A methionine on one helix of the Prevent-host-death protein from Amycolatopsis coloradensis offers a hydrophobic foothold to a 113-residue nanobody. The site around it includes a loop bearing lysine and histidine, and a stretch where aspartates mingle with nonpolar side chains.

Target: MLRTTTWVRLNWGDFKELTEKQKHLVVISNRGRLVAAAMPPDQWKAMATARGIDLARLIRKGDSAVKQGLAEALRDAARGMATVSENVYGKYDTLVIAPVSILDDTVREDYARQAKRAYAEARGPAVWWSGFRRDGRPGCLSV

Starting nanobody: EVQLVESGGGVVQPGGSLRLSCVASRISYSISFMAWYRQTPGNQRDWLATISSKGITSYADSVKGRFTVSRDNAKNTVYLQMNSLRPEDTALYYCRDLQRGYWGQGTLVTVSS

Computed backbone of the complex, before any changes:
Amino acid sequence: MLRTTTWVRLNWGDFKELTEKQKHLVVISNRGRLVAAAMPPDQWKAMATARGIDLARLIRKGDSAVKQGLAEALRDAARGMATVSENVYGKYDTLVIAPVSILDDTVREDYARQAKRAYAEARGPAVWWSGFRRDGRPGCLSV
Amino acid sequence: EVQLVESGGGVVQPGGSLRLSCVASRISYSISFMAWYRQTPGNQRDWLATISSKGITSYADSVKGRFTVSRDNAKNTVYLQMNSLRPEDTALYYCRDLQRGYWGQGTLVTVSS
Repeated sequence: MLRTTTWVRLNWGDFKELTEKQKHLVVISNRGRLVAAAMPPDQWKAMATARGIDLARLIRKGDSAVKQGLAEALRDAARGMATVSENVYGKYDTLVIAPVSILDDTVREDYARQAKRAYAEARGPAVWWSGFRRDGRPGCLSV
Repeated sequence: EVQLVESGGGVVQPGGSLRLSCVASRISYSISFMAWYRQTPGNQRDWLATISSKGITSYADSVKGRFTVSRDNAKNTVYLQMNSLRPEDTALYYCRDLQRGYWGQGTLVTVSS
């Protein structure tokens, strides 16, 4: 599923529910561009192993540090570094924020189109009102 | 919208075998990182096995050595071969596209004498 960086920051509890409890892979976008993929640690390990990614190349942080430093984790993902979030009390991994290169090419391209479309729909009507209806459907304003 | 359709569920005796299939309904959609899950009433869905687009597999300890996941990319299909079935394997079985988040509707497996 696709979520923005703003949504993840404002809805951290729901984001953790999606990834930790419901075992979703969440693709994160910012301004219509993919910036990271967040997933359960076991799913990341399976995907990374299948791609021959060195599992020792990880940034490890506590859950609170990842939440407070989400922008840093996303920048690290953009430069090819995965961040593992851990529960420091139980010493177990809860989440991985990884580069989008973990995704299969066709999947990444599909998400990239979705992110661009969603961003354009959120920003576009005031600048591009020629031929669009108020409900976002193509059409003539004079109809 | 892409649909994942599981099939091959049924009733078998303990020690028996079944082969489940999961096919994607849309020809323009290629299956990617695929997984099998199962669910019993009142419980969360349990992960069983994962297969990458290149055929690399992983298994939960509870099914390792008894279950085998495979794929046929030409048929856009993933399989779960289940051997040495036990009554505790009775569940609704789901396939999933891990990277897209799609679920199938499930196929019922009942292991009973």

All structures and effects on binding described here are computed, and none is measured in a laboratory. Residues are numbered sequentially along each chain, not by an antibody scheme. Each design is built on and compared with the reference, the best design so far, which changes only when a design improves on it.

## Design 1: Q99I

Hypothetically, would Q99I in CDR3 make this nanobody a worse binder or a better one?

Prediction: Much worse. The binder's Gln99 lies against target Met47, Leu103 and Val107 and hydrogen-bonds to the backbone of Ile102 and Asp104. With isoleucine, no reliable bound arrangement emerges. Its side chain cannot form hydrogen bonds, and its branch near the backbone may also fit poorly.

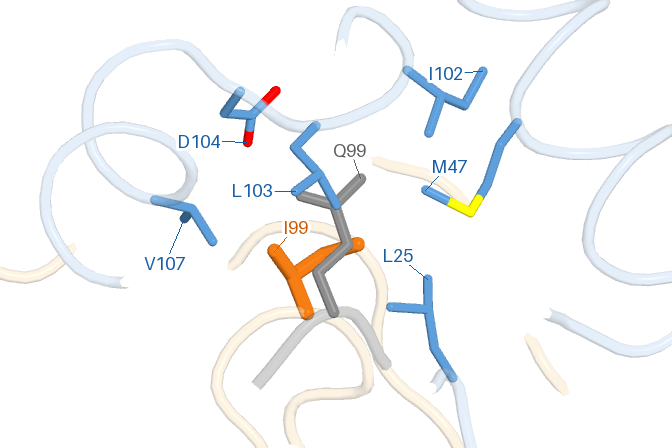
Q99I, with the old side chain gray, the new one orange, and target residues including Met47, Leu103 and Asp104 blue. Throughout, dashed lines are the polar contacts of just the one model drawn; the text goes by what most predictions agree on, which may be fewer bonds.

## Design 2: L98F

Before I order L98F in CDR3, does it hurt binding?

Prediction: No, it is essentially neutral. The binder's Leu98 rests on target Met47, while phenylalanine also reaches Leu25, Met39, Pro40 and Gln43. The wider contact brings no clear benefit, for reasons the structure leaves open, and the reference keeps leucine.

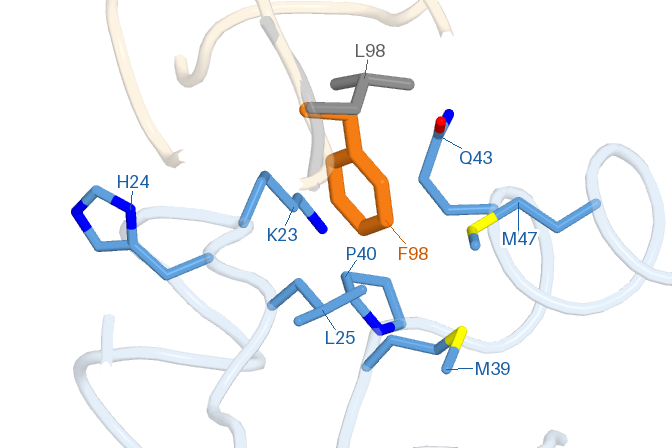
L98F beside target Leu25, Met39, Pro40, Gln43 and Met47.

## Design 3: R96W and Q99N

In the model, do R96W and Q99N in CDR3 tighten or loosen the complex?

Prediction: They loosen it greatly. In the reference, binder Arg96 hydrogen-bonds to target His24 and the Lys23 backbone, while binder Gln99 reaches the backbone around target Asp104. The mutant cannot be placed with confidence. Tryptophan may be too bulky or asparagine too short, but their effects cannot be separated.

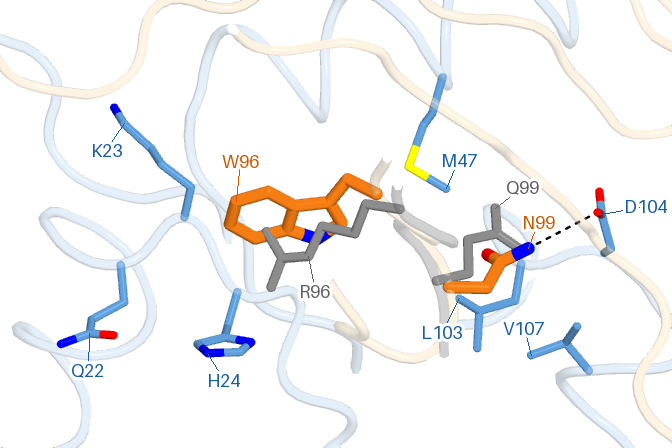
R96W and Q99N with target Lys23, His24, Met47 and Asp104.

## Design 4: S32R

Does the nanobody bind better with S32R in CDR1?

Prediction: No, far worse. The binder's Ser32 only grazes target Asp104 and Val107. Arginine might seem a natural partner for the aspartate, yet the model finds no convincing complex, suggesting little room for a long side chain.

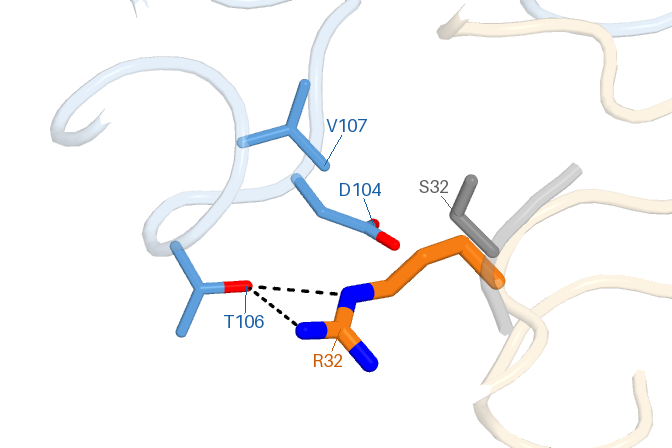
S32R near target Asp104, Thr106 and Val107.

## Design 5: I56M and R96E

Would I56M in CDR2 with R96E in CDR3 make binding worse or better?

Prediction: Worse. Binder Ile56 sits against target Ala50, whereas methionine merely brushes Ala46 and Thr49. Binder Glu96 keeps a hydrogen bond to target His24 but loses the one to the Lys23 backbone. The nanobody shifts, bringing its Tyr37 and Trp47 onto that loop and taking its Leu98 off target Met47. Either mutation could be responsible.

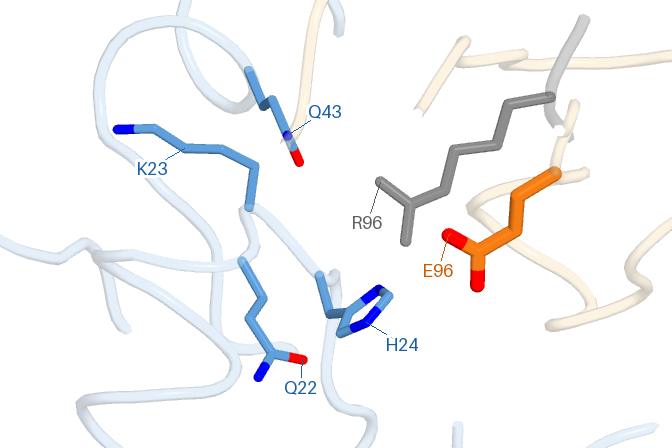
R96E beside target Gln22, Lys23, His24 and Gln43.

## Design 6: F33S and S53L

Before F33S in CDR1 and S53L in CDR2 go on the order sheet, do they hurt binding?

Prediction: Yes, binding suffers badly. Binder Phe33 covers target Ala46, Met47 and Ala50, and binder Ser53 lies just within reach of target Asp104. The mutant has no dependable placement. Stripping the ring from a nonpolar patch and putting leucine beside a charge are both plausible costs.

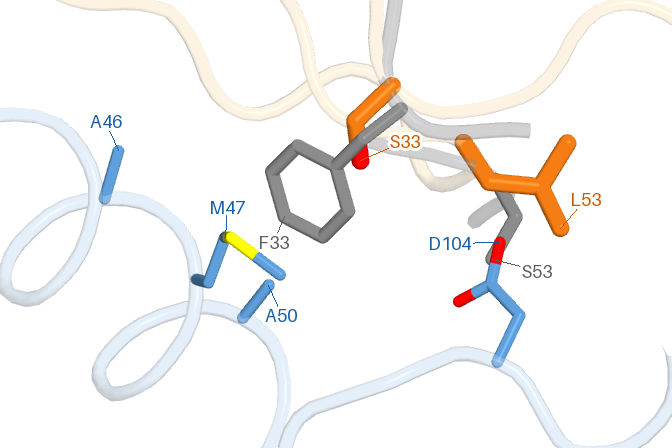
F33S and S53L with target Ala46, Met47, Ala50 and Asp104.

## Design 7: S53R

Does S53R in CDR2 tighten or loosen the modelled complex?

Prediction: It tightens the complex. Where serine hardly meets target Asp104, arginine forms a salt bridge with it and a hydrogen bond to Thr106. Its length and positive charge appear to suit this acidic spot. S53R joins the reference.

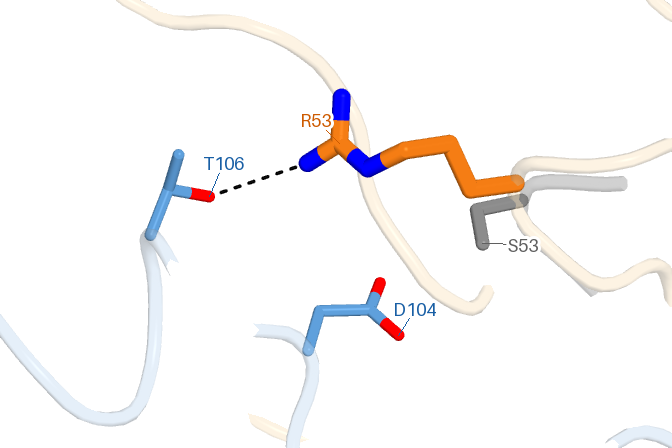
S53R beside target Asp104 and Thr106.

## Design 8: R96K

Is binding better with R96K in CDR3?

Prediction: No, worse. Lysine preserves the positive charge and the hydrogen bond to the target's Lys23 backbone, but drops the bond to His24. Charge alone seems insufficient, and arginine's longer reach and broad, hydrogen-donating tip probably matter.

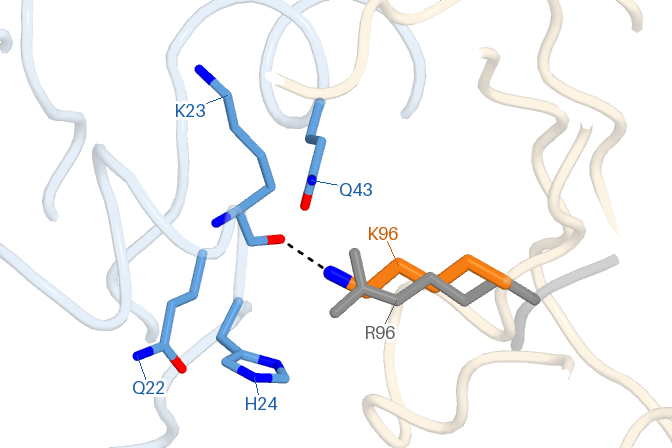
R96K near target Gln22, Lys23 and His24.

## Design 9: S32W

Hypothetically, would S32W in CDR1 weaken binding or strengthen it?

Prediction: It would weaken it severely. Serine's light touch on target Asp104 and Val107 gives way to a complex the model cannot settle on. Arginine and tryptophan differ in chemistry but are both large, so crowding is the likely shared problem.

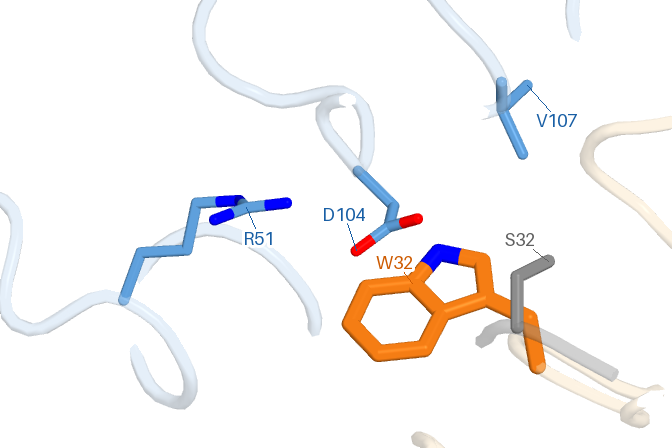
S32W with target Arg51, Asp104 and Val107.

## Design 10: R96I and Q99L

Before I order R96I with Q99L in CDR3, does the pair hurt binding?

Prediction: Yes, binding suffers. Binder Ile96 loses arginine's bonds to target Lys23 and His24 and finds no lasting partner. Binder Leu99 still nestles against target Met47, Leu103 and Val107, and its backbone still bonds to Tyr111, but the bonds to the Ile102 and Asp104 backbone vanish. Lost polar contacts at either position may outweigh new ones elsewhere, such as binder Tyr37 with target Gln43.

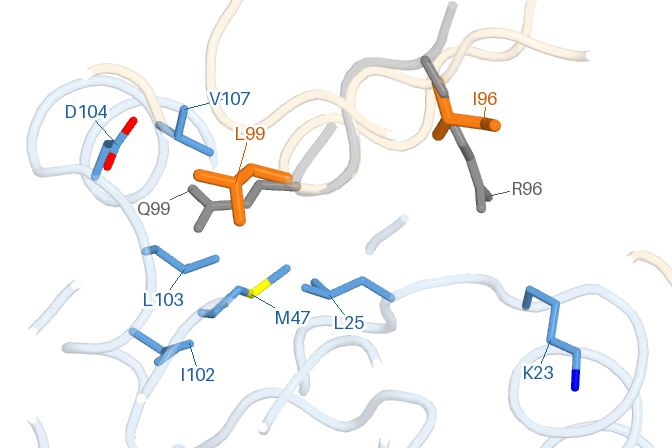
R96I and Q99L among target Lys23, Met47, Ile102, Asp104 and Val107.

## Design 11: L98W

In the model, does L98W in CDR3 tighten or loosen the complex?

Prediction: It tightens it. Tryptophan keeps leucine's contact with target Met47 and extends along the helix to Gln43 and Ala46. Binder Arg53 also settles against target Asp104. Since phenylalanine broadens contact without benefit, the gain may reflect how the larger ring fits this helix. L98W is carried forward with S53R.

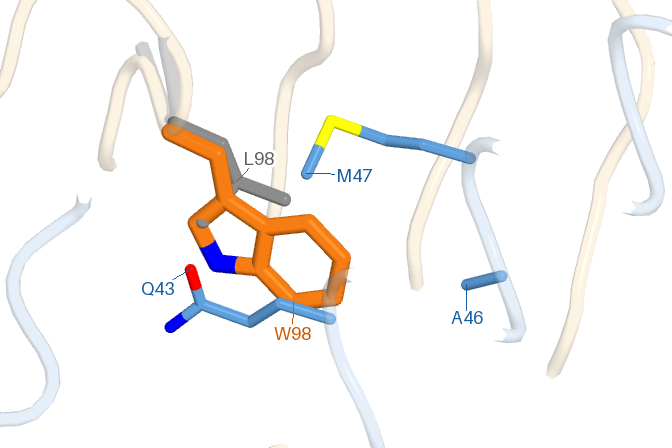
L98W beside target Gln43, Ala46 and Met47.

## Design 12: R100Y and G101N

Does the nanobody bind better with R100Y and G101N in CDR3?

Prediction: Yes, better. Binder Tyr100 trades arginine's salt bridge with target Asp110 for a hydrogen bond, stays against Val107 and adds Tyr111. Where glycine only skims target His24, binder Asn101 lies against His24 and Leu25 and bonds to the Leu25 backbone. Nearby, binder Gln99 exchanges its bond to target Ile102 for closer engagement of Asp104, and binder Phe33 leaves target Ala46. Both mutations enter the reference, with their separate contributions unknown.

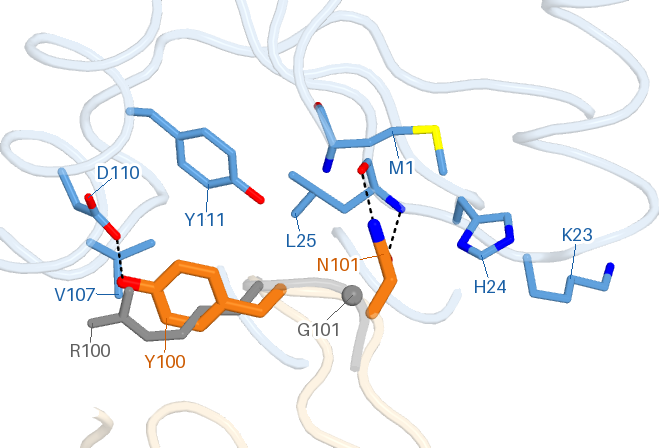
R100Y and G101N with target His24, Leu25, Val107, Asp110 and Tyr111.

## Design 13: N101W

Would N101W in CDR3 make this a worse binder or a better one?

Prediction: Much worse. Tryptophan contacts target Met1 and His24 but gives up asparagine's hold on Leu25, including the backbone hydrogen bond. A compact polar group seems to match this loop better than a broad ring.

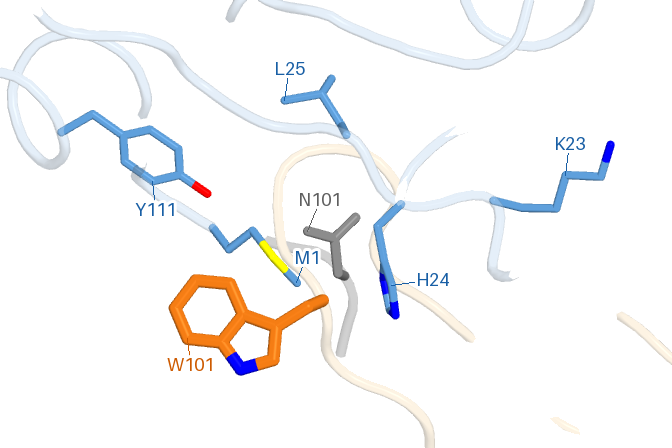
N101W near target Met1, His24 and Leu25.

## Design 14: F33E and S52A

Before I add F33E in CDR1 and S52A in CDR2 to the order, do they hurt binding?

Prediction: Yes, severely. Binder Glu33 still meets target Met47 and gains a salt bridge with Arg51, but loses phenylalanine's contact with Ala50. Binder residue 52 scarcely reaches target Ala50 as either serine or alanine. Placing a charge on a nonpolar patch is the likelier cost, though neither mutation is tested alone.

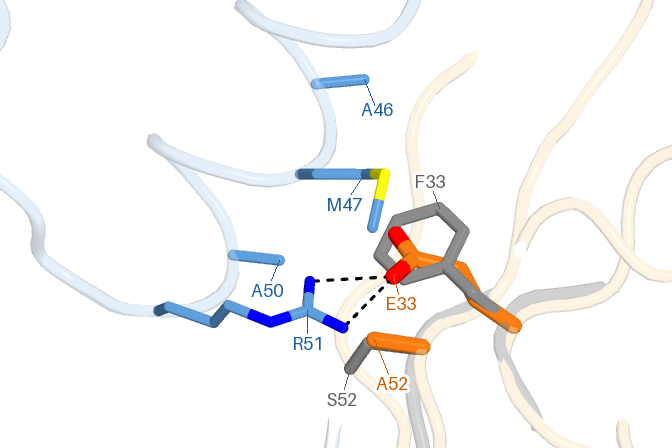
F33E and S52A with target Ala46, Met47, Ala50 and Arg51.

## Design 15: S32A and R53Y

Do S32A in CDR1 and R53Y in CDR2 tighten or loosen the computed complex?

Prediction: They loosen it. Binder Tyr53 only grazes target Asp104, where arginine makes close contact and a salt bridge. Binder Ala32, like serine, stays marginal to the interface. The missing charge pair is a reasonable explanation, although S32A may contribute.

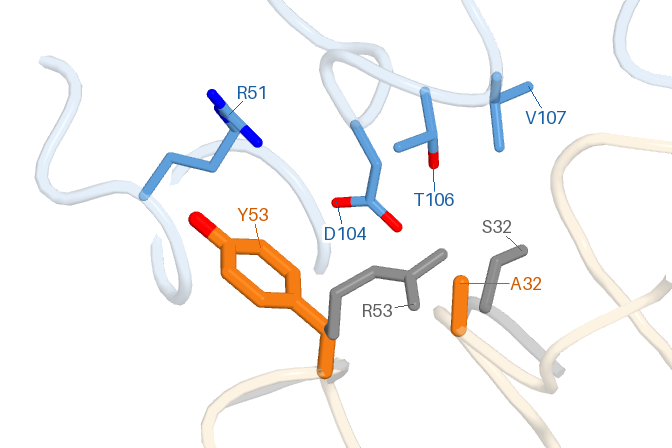
S32A and R53Y near target Asp104, Thr106 and Val107.

## Design 16: I56N and Q99R

Is the target bound better with I56N in CDR2 and Q99R in CDR3?

Prediction: No, far worse. In the reference, binder Ile56 rests on target Ala50, and binder Gln99 fits among target Met47, Leu103, Asp104 and Val107. The mutant yields no trustworthy complex. Arginine may overfill glutamine's space, asparagine may suit the nonpolar contact poorly, or both.

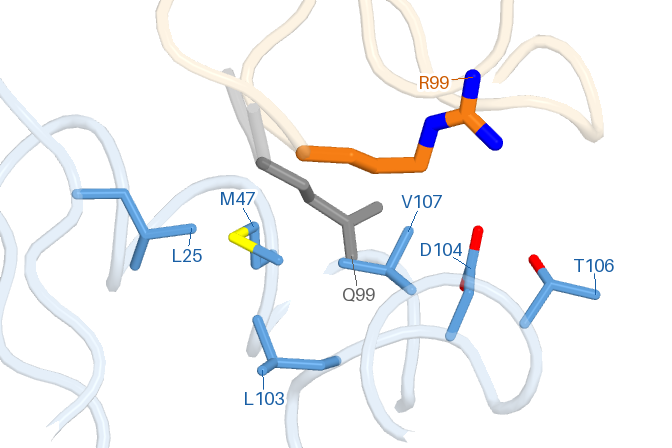
Q99R among target Met47, Leu103, Asp104 and Val107.

## Design 17: R96H

Hypothetically, would R96H in CDR3 make binding worse or better?

Prediction: Worse. In this reference, binder Arg96 hydrogen-bonds to the backbone of target Lys23, a residue that histidine hardly reaches. The shorter side chain probably cannot span the gap, and arginine stays.

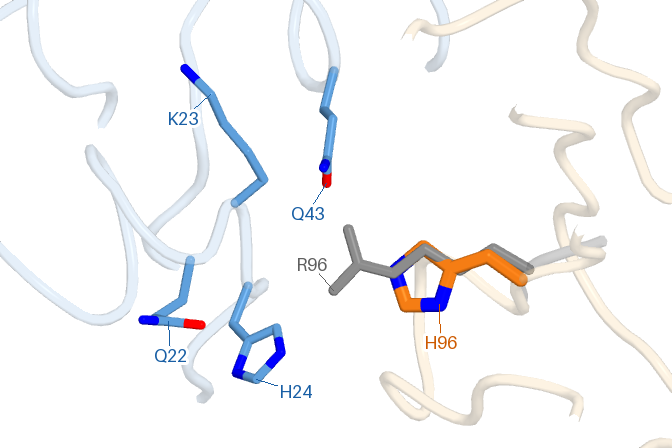
R96H beside target Gln22, Lys23 and His24.

## What does this target want from a binder?

Design 12 is the best overall, carrying S53R, L98W, R100Y and G101N. It is predicted to bind far better than the starting nanobody, with a confidently modelled interface.

Final nanobody: EVQLVESGGGVVQPGGSLRLSCVASRISYSISFMAWYRQTPGNQRDWLATISRKGITSYADSVKGRFTVSRDNAKNTVYLQMNSLRPEDTALYYCRDWQYNYWGQGTLVTVSS

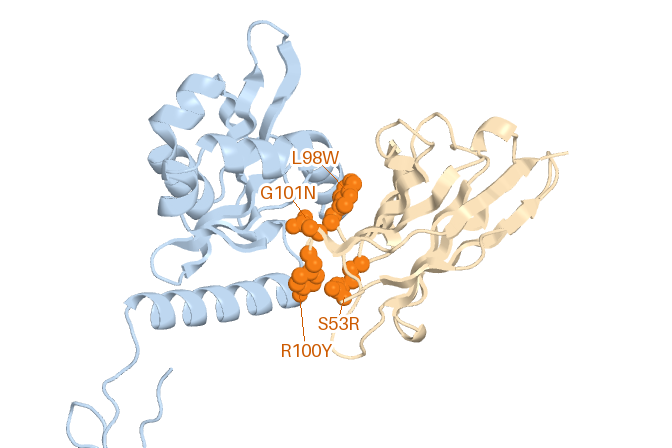
The whole final complex, with the target pale blue, the binder pale orange and the side chains that differ from the start as orange spheres.

The predictions favor nonpolar cover for the target helix around Met47 and Ala50, supplied by binder Phe33, Ile56 and Trp98. They also favor polar side chains that reach the target's backbone: binder Arg96 to Lys23, Asn101 to Leu25, and Gln99 to Asp104. Along the acidic stretch, binder Arg53 pairs with target Asp104, while binder Tyr100 offers a hydrogen bond to target Asp110 and a ring to Val107 and Tyr111.

The same predictions argue against bulk at binder position 32 and tryptophan at 101. Every design that replaces binder Arg96 or Gln99 fares worse, as does every one that replaces Phe33, Arg53 or Ile56, though those last three are replaced only alongside another mutation. In these models, extra contact or a new salt bridge is not enough by itself, and a side chain seems to help when its length, shape and polarity all suit the surface it faces.